# Side-chain swaps in a minibinder against a Corynebacterium AAA+ ATPase

The target is an AAA+ superfamily ATPase from Corynebacterium, possibly a single domain of it.

Target sequence: MFHLRTQNGDHEVDLVVEGQRGALVGIEVKLSGAIDDRDVRHLHWFKGQMKGKVTDLAVLSSGRHAYRRSDGIAVIPLALLGL

Starting binder sequence: MSEEARRIAKALIRAGEALVRLLKKMGYEEARFTVTVPEGTYTLKTVEELREFFRNYAEKILEEA

Predicted structure:
């Protein structure tokens, strides 16, 4: 899976944070467009590959509202982080 | 330089600043950061390096527009 900026024009950055003791956080940065099913599948695939090491999944988005999805993914507006 | 490129570059800089604040709050001021963009994957060690990565990437987008 790849394609993003060269195939459909979306601008996304994937970030994986590995802290001490190997805990992992997966963050997708969606610079334009709404969160879609592909974003969610991508993060869940990552969590499945890392077998219990992933402690948090998040999407930073251009949206207006912070919320946590029923599947546990946090949706965080860039505007609310103090910009 | 296109208006879309300017918008994306601003969003990238904002995302870098937002990530720095978020990661500091989560206790990840130093960690192994793996950043993947279409051009490749990069490993960074601090939130300051992450901030600079986003700034440099934004500049690259503007230069290529």
């Amino acid at each position: 899976m790849f394609h993003l900026r060269t195939q459909n024009g979306d601008h996304e950055v994937d970030l994986v944070v590995e802290g001490q003791r190997g805990a992992l956080v997966g963050i997708e940065v969606k610079l334009s467009g709404a969160i879609d099913d592909r974003d969610v599948r991508h993060l869940h695939w990552f969590k499945g590959q890392m077998k219990g090491k992933v402690t948090d999944l998040a999407v930073l988005s251009s949206g207006r509202h912070a919320y946590r999805r029923s599947d546990g993914i946090a949706v965080i507006p860039l505007a609310l982080l103090g910009l | 330089m296109s208006e879309e490129a300017r918008r994306i570059a601003k969003a990238l800089i904002r995302a870098g600043e937002a990530l720095v604040r978020l990661l500091k709050k989560m206790g990840y001021e130093e960690a192994r950061f793996t950043v993947t963009v279409p051009e490749g994957t990069y490993t960074l060690k601090t939130v300051e390096e992450l901030r600079e990565f986003f700034r440099n990437y934004a500049e690259k987008i503007l230069e290529e527009a």

No experiment stands behind these structures or binding outcomes; all are computed predictions.

## Trial 1: L19Y

Versus the starting design, L19Y is predicted to bind far worse. In the binder's first helix, L19 rests against target L15, I27 and L60. Tyrosine trades L60 for V29 and hydrogen-bonds to the target backbone at V13, I27 and V29, while binder L12, A18 and Y28 lose packing. The larger, polar-tipped ring probably unsettles the helix at a cost that new hydrogen bonds cannot repay.

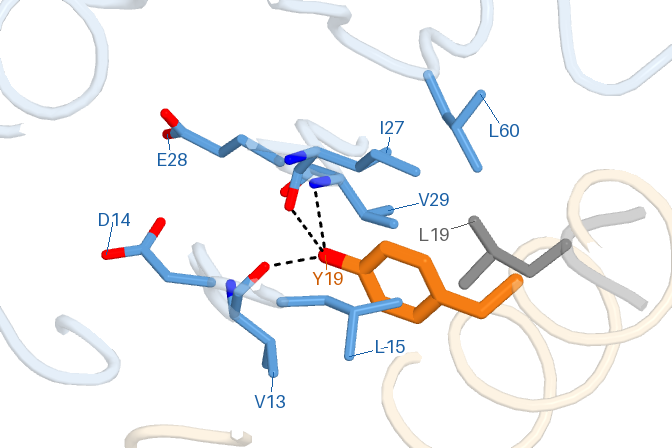
L19Y near target V13, L15, I27, V29 and L60, with the old side chain gray, the new one orange and target residues blue. Throughout, dashed lines are the polar contacts of just the one model drawn; the description keeps to bonds found in a majority of the models.

## Trial 2: T36I

In the T36I variant, the binder's modelled hold on the target is about the same. Binder strand residue 36 keeps its backbone hydrogen bond with target D14, and isoleucine adds packing against target F2 and D14. The backbone pairing, which either residue supplies, seems to matter more than the extra surface. The starting design remains the current lead.

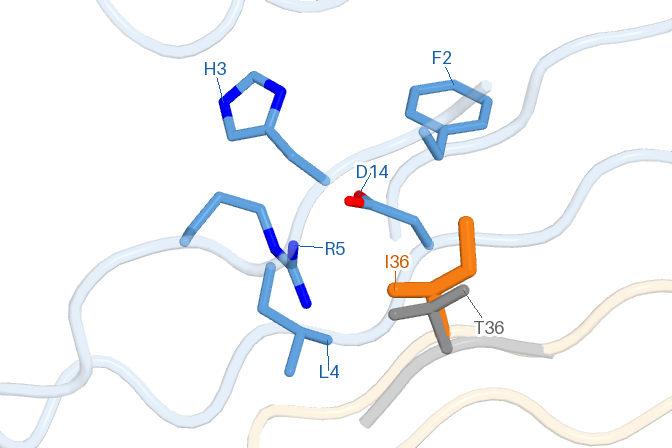
T36I beside target F2, L4 and D14.

## Trial 3: A18V

With A18V, the binder is expected to bind the target more avidly. Alanine in the first helix touches target L81, whereas valine reaches target L60 and L78. Binder I8, R14 and F54 gain packing, although binder R21 loses its hydrogen bond to the backbone of target L81. The added methyl groups plausibly fill spare room among the leucines. This variant becomes the current lead.

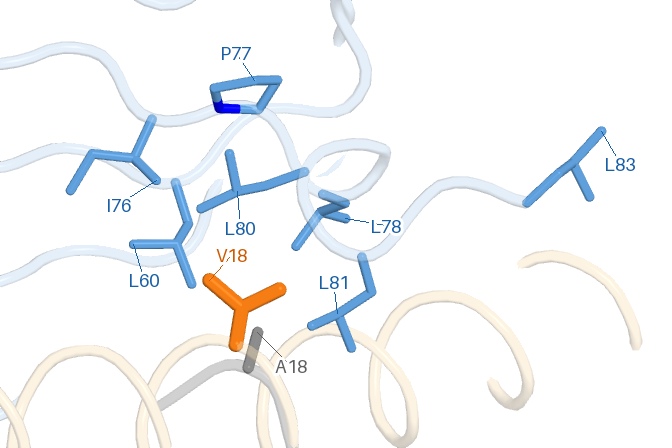
A18V among target L60, L78, L80 and L81.

## Trial 4: R32P

The predicted change in binding for R32P is a large decrease. Binder strand residue 32 still forms a backbone hydrogen bond with target E18, but binder Y28 loses its packing against target V25. The contacts hardly explain so large a drop. Proline restricts the backbone and lacks an amide hydrogen, so it may strain the strand and the preceding loop.

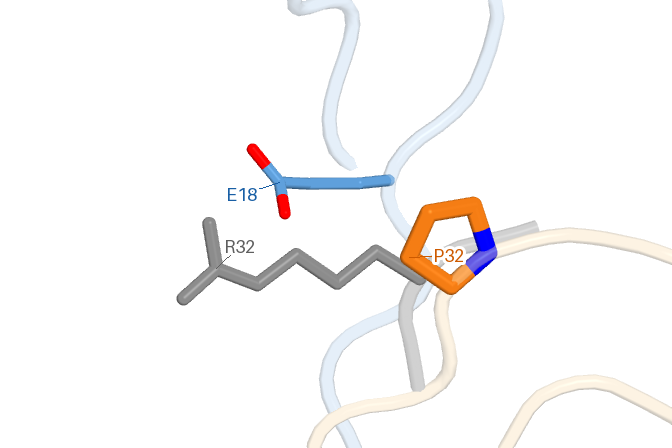
R32P opposite target E18.

## Trial 5: V18E and A31W

Should V18E and A31W be made, recognition of the target is predicted to deteriorate sharply. Beforehand, binder V18 sits against target L60 and L78, and binder loop residue A31 only grazes target V17 and E18. The variant cannot be placed reliably on the target. Burying a charge among leucines is a likely cost, but the bulky tryptophan could also contribute.

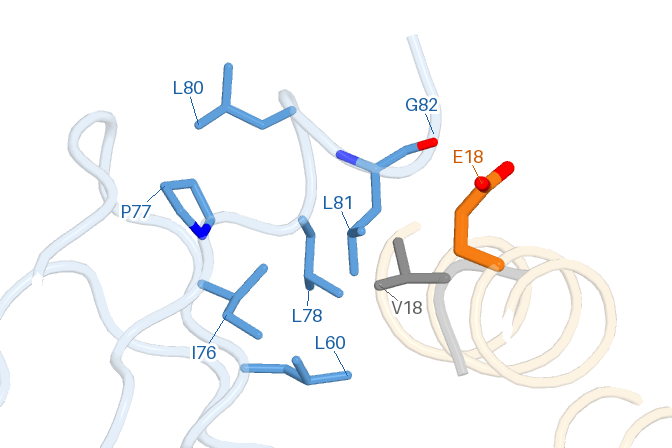
The V18E site, with target L60, I76, L78 and L81.

## Trial 6: L22V and F33W

For the binder carrying L22V and F33W, computed affinity falls far below that of the current lead. Binder L22, in the first helix, normally meets target I76, while F33 on the binder strand covers target L15 and V17. No trustworthy bound structure emerges after the swaps. Valine may leave a gap or tryptophan may crowd its neighbours, and the effects cannot be separated.

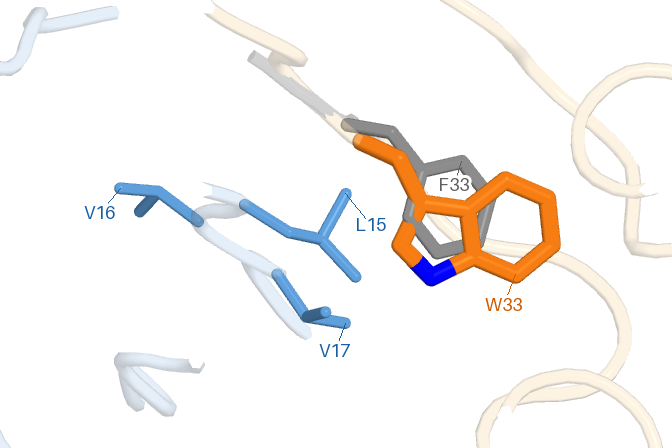
The F33W site, with target L15, V16 and V17.

## Trial 7: A15G

Versus the current lead, A15G is predicted to bind far worse. The alanine methyl group in the first helix lies against target V29. Glycine only skims target L60 and L78, and binder F54 also loses contact with target V29. Removing the methyl probably leaves a cavity, and glycine's flexibility may weaken the helix as well.

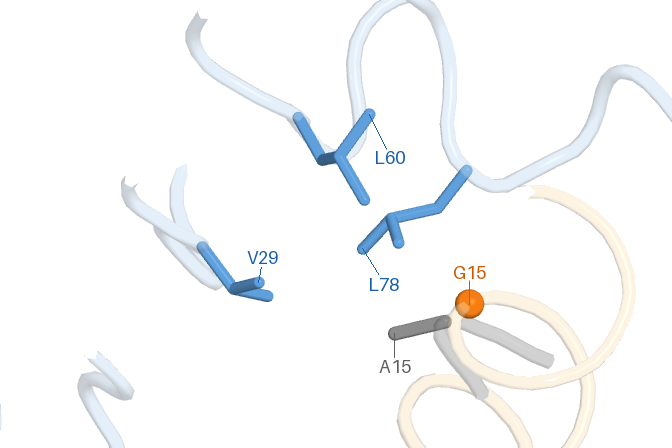
A15G facing target V29, L60 and L78.

## Trial 8: A31Y and P38N

In the variant with A31Y and P38N, the binder's modelled hold is much weaker. Both loop positions stay at the fringe: binder residue 31 remains near target V17 and E18, and binder residue 38 shifts from target D10 and E12 toward R5 and H11. Binder R32 even gains a salt bridge with target E18. These contacts do not explain the loss, which may reflect altered loop shape.

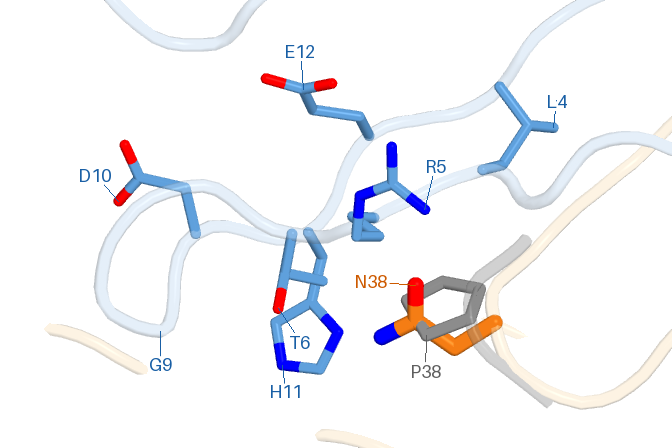
P38N near target R5, D10, H11 and E12.

## Trial 9: E17L and R21A

With E17L and R21A, the binder is expected to bind more avidly. In the first helix, E17 has no lasting target partner, and leucine just brushes target L81. Alanine gives up the packing that binder R21 makes against that same residue. Binder A11 gains contact with target L31, while binder F54 loses target V29. Removing charges beside a hydrophobic patch may help, though neither swap can be credited alone. Both join A18V in the current lead.

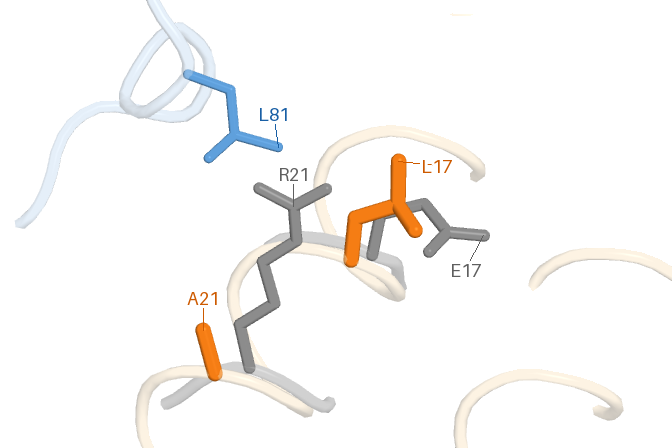
E17L and R21A beside target L81.

## Trial 10: F33L and L50M

The predicted change in binding for F33L with L50M is a steep decrease. Binder F33 in the strand and L50 in the second helix converge on target L15, with F33 also covering target V17. The variant has no dependable docked arrangement. A smaller side chain paired with a more flexible one may loosen this cluster, but the share of each is unknown.

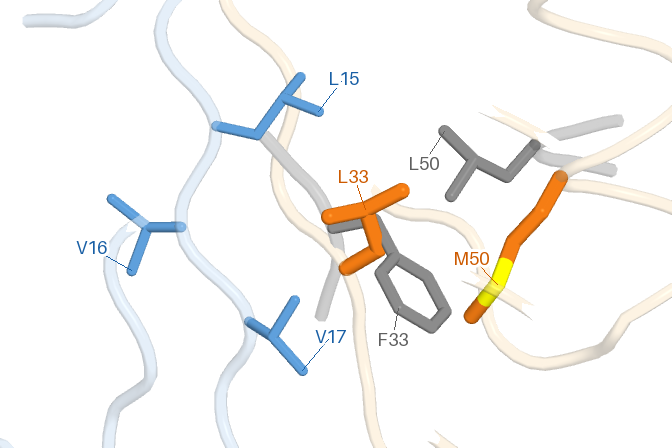
The F33L and L50M sites, with target L15, V16 and V17.

## Trial 11: E4W

Should E4W be made, recognition of the target is predicted to continue essentially unaltered. Near the start of the first helix, glutamate hydrogen-bonds to target H11, and tryptophan leans against that histidine instead. A polar contact appears to be exchanged for a nonpolar one of similar worth. The current lead keeps E4.

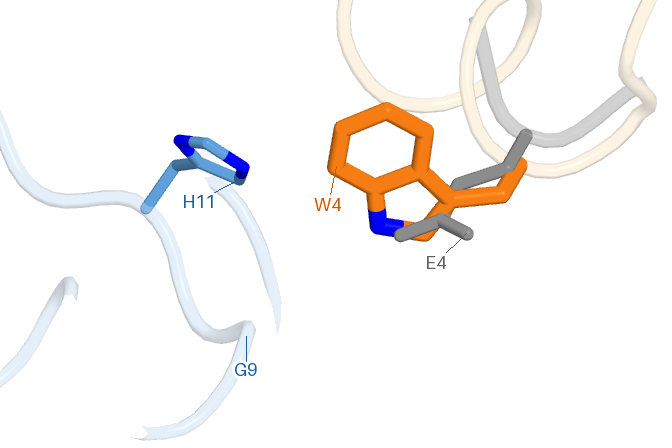
E4W near target G9 and H11.

## Trial 12: T34S and L50F

For the binder carrying T34S and L50F, computed affinity is greatly reduced. In the current lead, strand residue T34 pairs with the backbone of target V16, and binder L50 touches target L15. The variant's placement is too uncertain to read contacts from. Serine favors strands less than threonine does, and phenylalanine may overfill the leucine's space; either could be responsible.

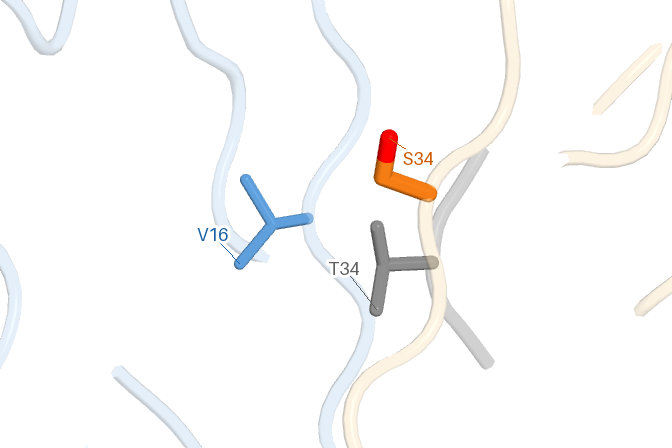
The T34S site opposite target V16.

## Trial 13: R14K and L23I

Versus the current lead, R14K with L23I is predicted to bind worse. Both lie in the first helix. Arginine stretches along target L78 and L83, whereas lysine scarcely reaches L78. Isoleucine keeps leucine's contact with target V17. Binder M26 loses target D56, although binder V18, F54 and I61 gain packing. Lysine's smaller surface or isoleucine's branching near the backbone could account for the decline.

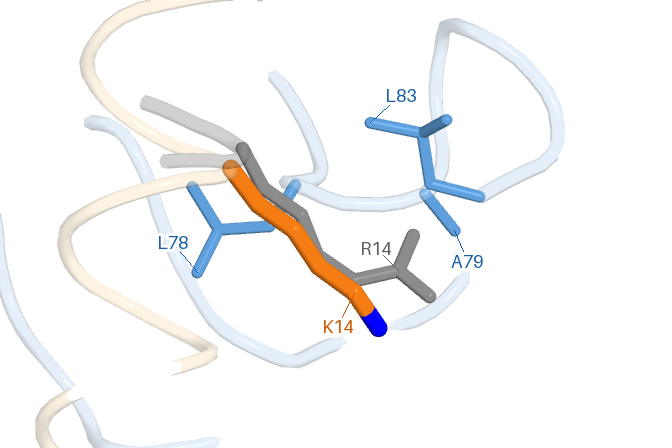
R14K beside target L78, A79 and L83.

## Trial 14: L17F

In the L17F variant, the binder's modelled hold is much the same. Leucine at this first-helix position makes only glancing contact with target L81, and phenylalanine finds no consistent partner. The position seems too peripheral for extra hydrophobic bulk to pay, and the current lead keeps L17.

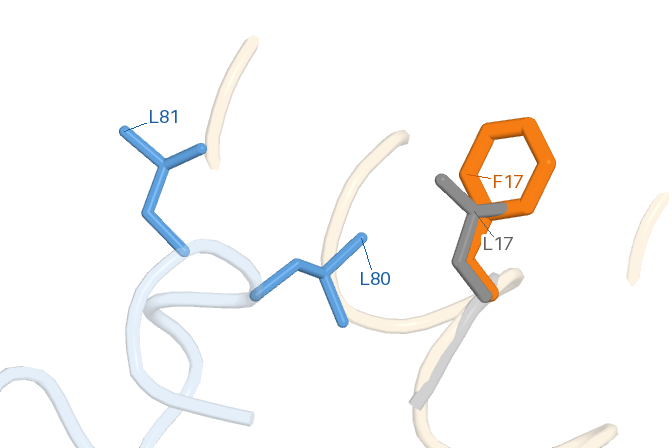
L17F near target L80 and L81.

## Trial 15: V18A and Y28N

With V18A and Y28N, the binder is expected to bind far less avidly. In the current lead, V18 nestles among target L60, L78 and L80, and binder loop residue Y28 covers target V17, G19 and V25. No reliable complex is obtained for the variant. V18A undoes the favorable swap of trial 3, but the starting design docks with alanine there, so losing the tyrosine ring probably adds to the damage.

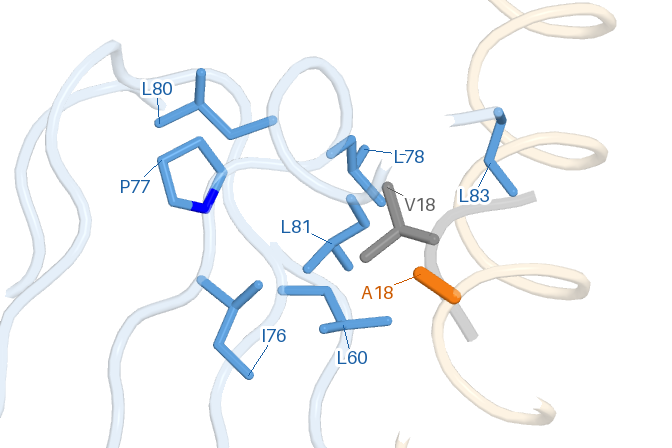
The V18A site, with target L60, L78 and L80.

## Trial 16: L23V

The predicted change in binding for L23V is a large decrease. Leucine reaches from the first helix to target V17, which the shorter valine hardly meets. Binder V18 gains target L81, but binder A11 and L12 lose target L31 and binder M26 loses target D56, suggesting that the whole helix shifts. Like isoleucine in trial 13, valine branches near the backbone, which may suit this position poorly.

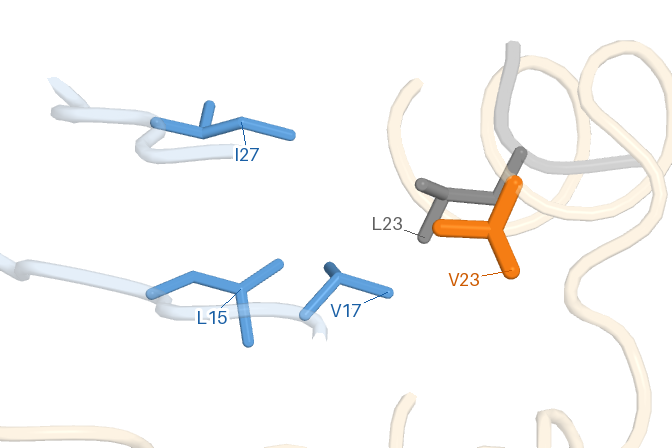
L23V facing target L15, V17 and I27.

## Trial 17: T34I

Should T34I be made, recognition of the target is predicted to stay about level. The binder strand keeps its backbone hydrogen bond with target V16, isoleucine adds contact with target F2, and binder R14 gains a hydrogen bond to the backbone of target L83. As with T36I, strand pairing seems to count for more than added packing. The swap is not carried forward.

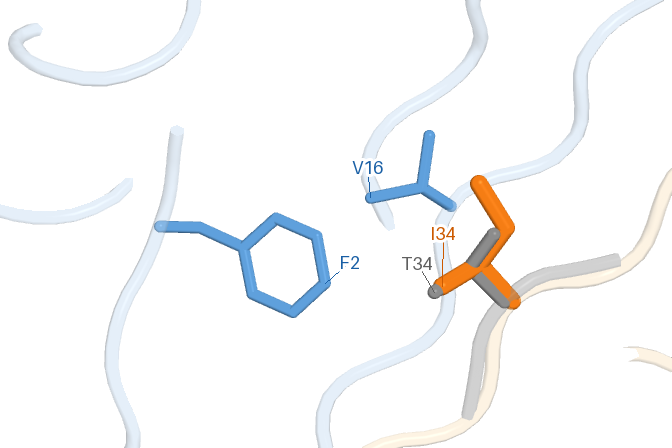
T34I beside target F2 and V16.

## Trial 18: F33L and T36V

For the binder carrying F33L and T36V, computed affinity is far below that of the current lead. On the binder strand, L33 still touches target L15 and V17, and V36 keeps the backbone bond with target D14 while adding target L4. However, binder A11 and L12 lose target L31, and binder M26 loses target D56. Since T36I is tolerated and F33L also appears in trial 10, the missing ring is the likelier cause, though it is never tested alone.

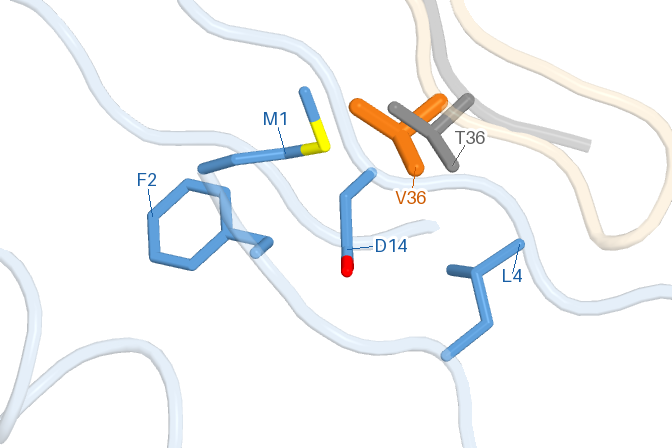
T36V near target F2, L4 and D14.

## The final design

The best design is the lead from trial 9, carrying E17L, A18V and R21A. It is predicted to bind far better than the starting design, with a confidently modelled interface.

Final binder sequence: MSEEARRIAKALIRAGLVLVALLKKMGYEEARFTVTVPEGTYTLKTVEELREFFRNYAEKILEEA

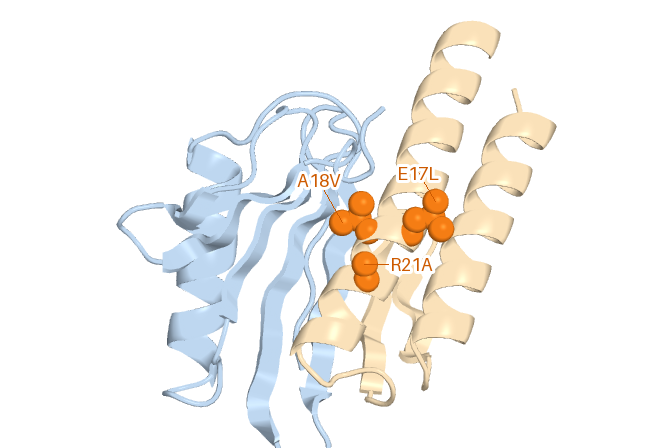
The final complex, with the target pale blue, the binder pale orange and the E17L, A18V and R21A side chains as orange spheres.

## What this target wants from a binder

The predictions favor a strand paired with the target's sheet, alongside a closely fitted hydrophobic helix. Binder R32, T34 and T36 bond through their backbones to target E18, V16 and D14. Threonine and isoleucine serve about equally at binder positions 34 and 36, while proline is disfavored at 32.

On the binder's first helix, the favored side chains are alanine at 15 by target V29, valine at 18 among target L60, L78 and L80, leucine at 19 against target L15, I27 and L60, and leucine at 23 against target V17. Glycine at binder position 15, tyrosine at 19 and valine at 23 each carry a large predicted cost. Binder I8, A11 and L12 extend this face over target L31.

Paired swaps give less certain support for keeping binder R14, L22, L50, the aromatic Y28 and F33, and loop residues A31 and P38, and for avoiding charge at 18. At the rim, the predictions favor the uncharged binder pair L17 and A21, while larger aromatic groups at binder positions 4 and 17 bring no clear gain.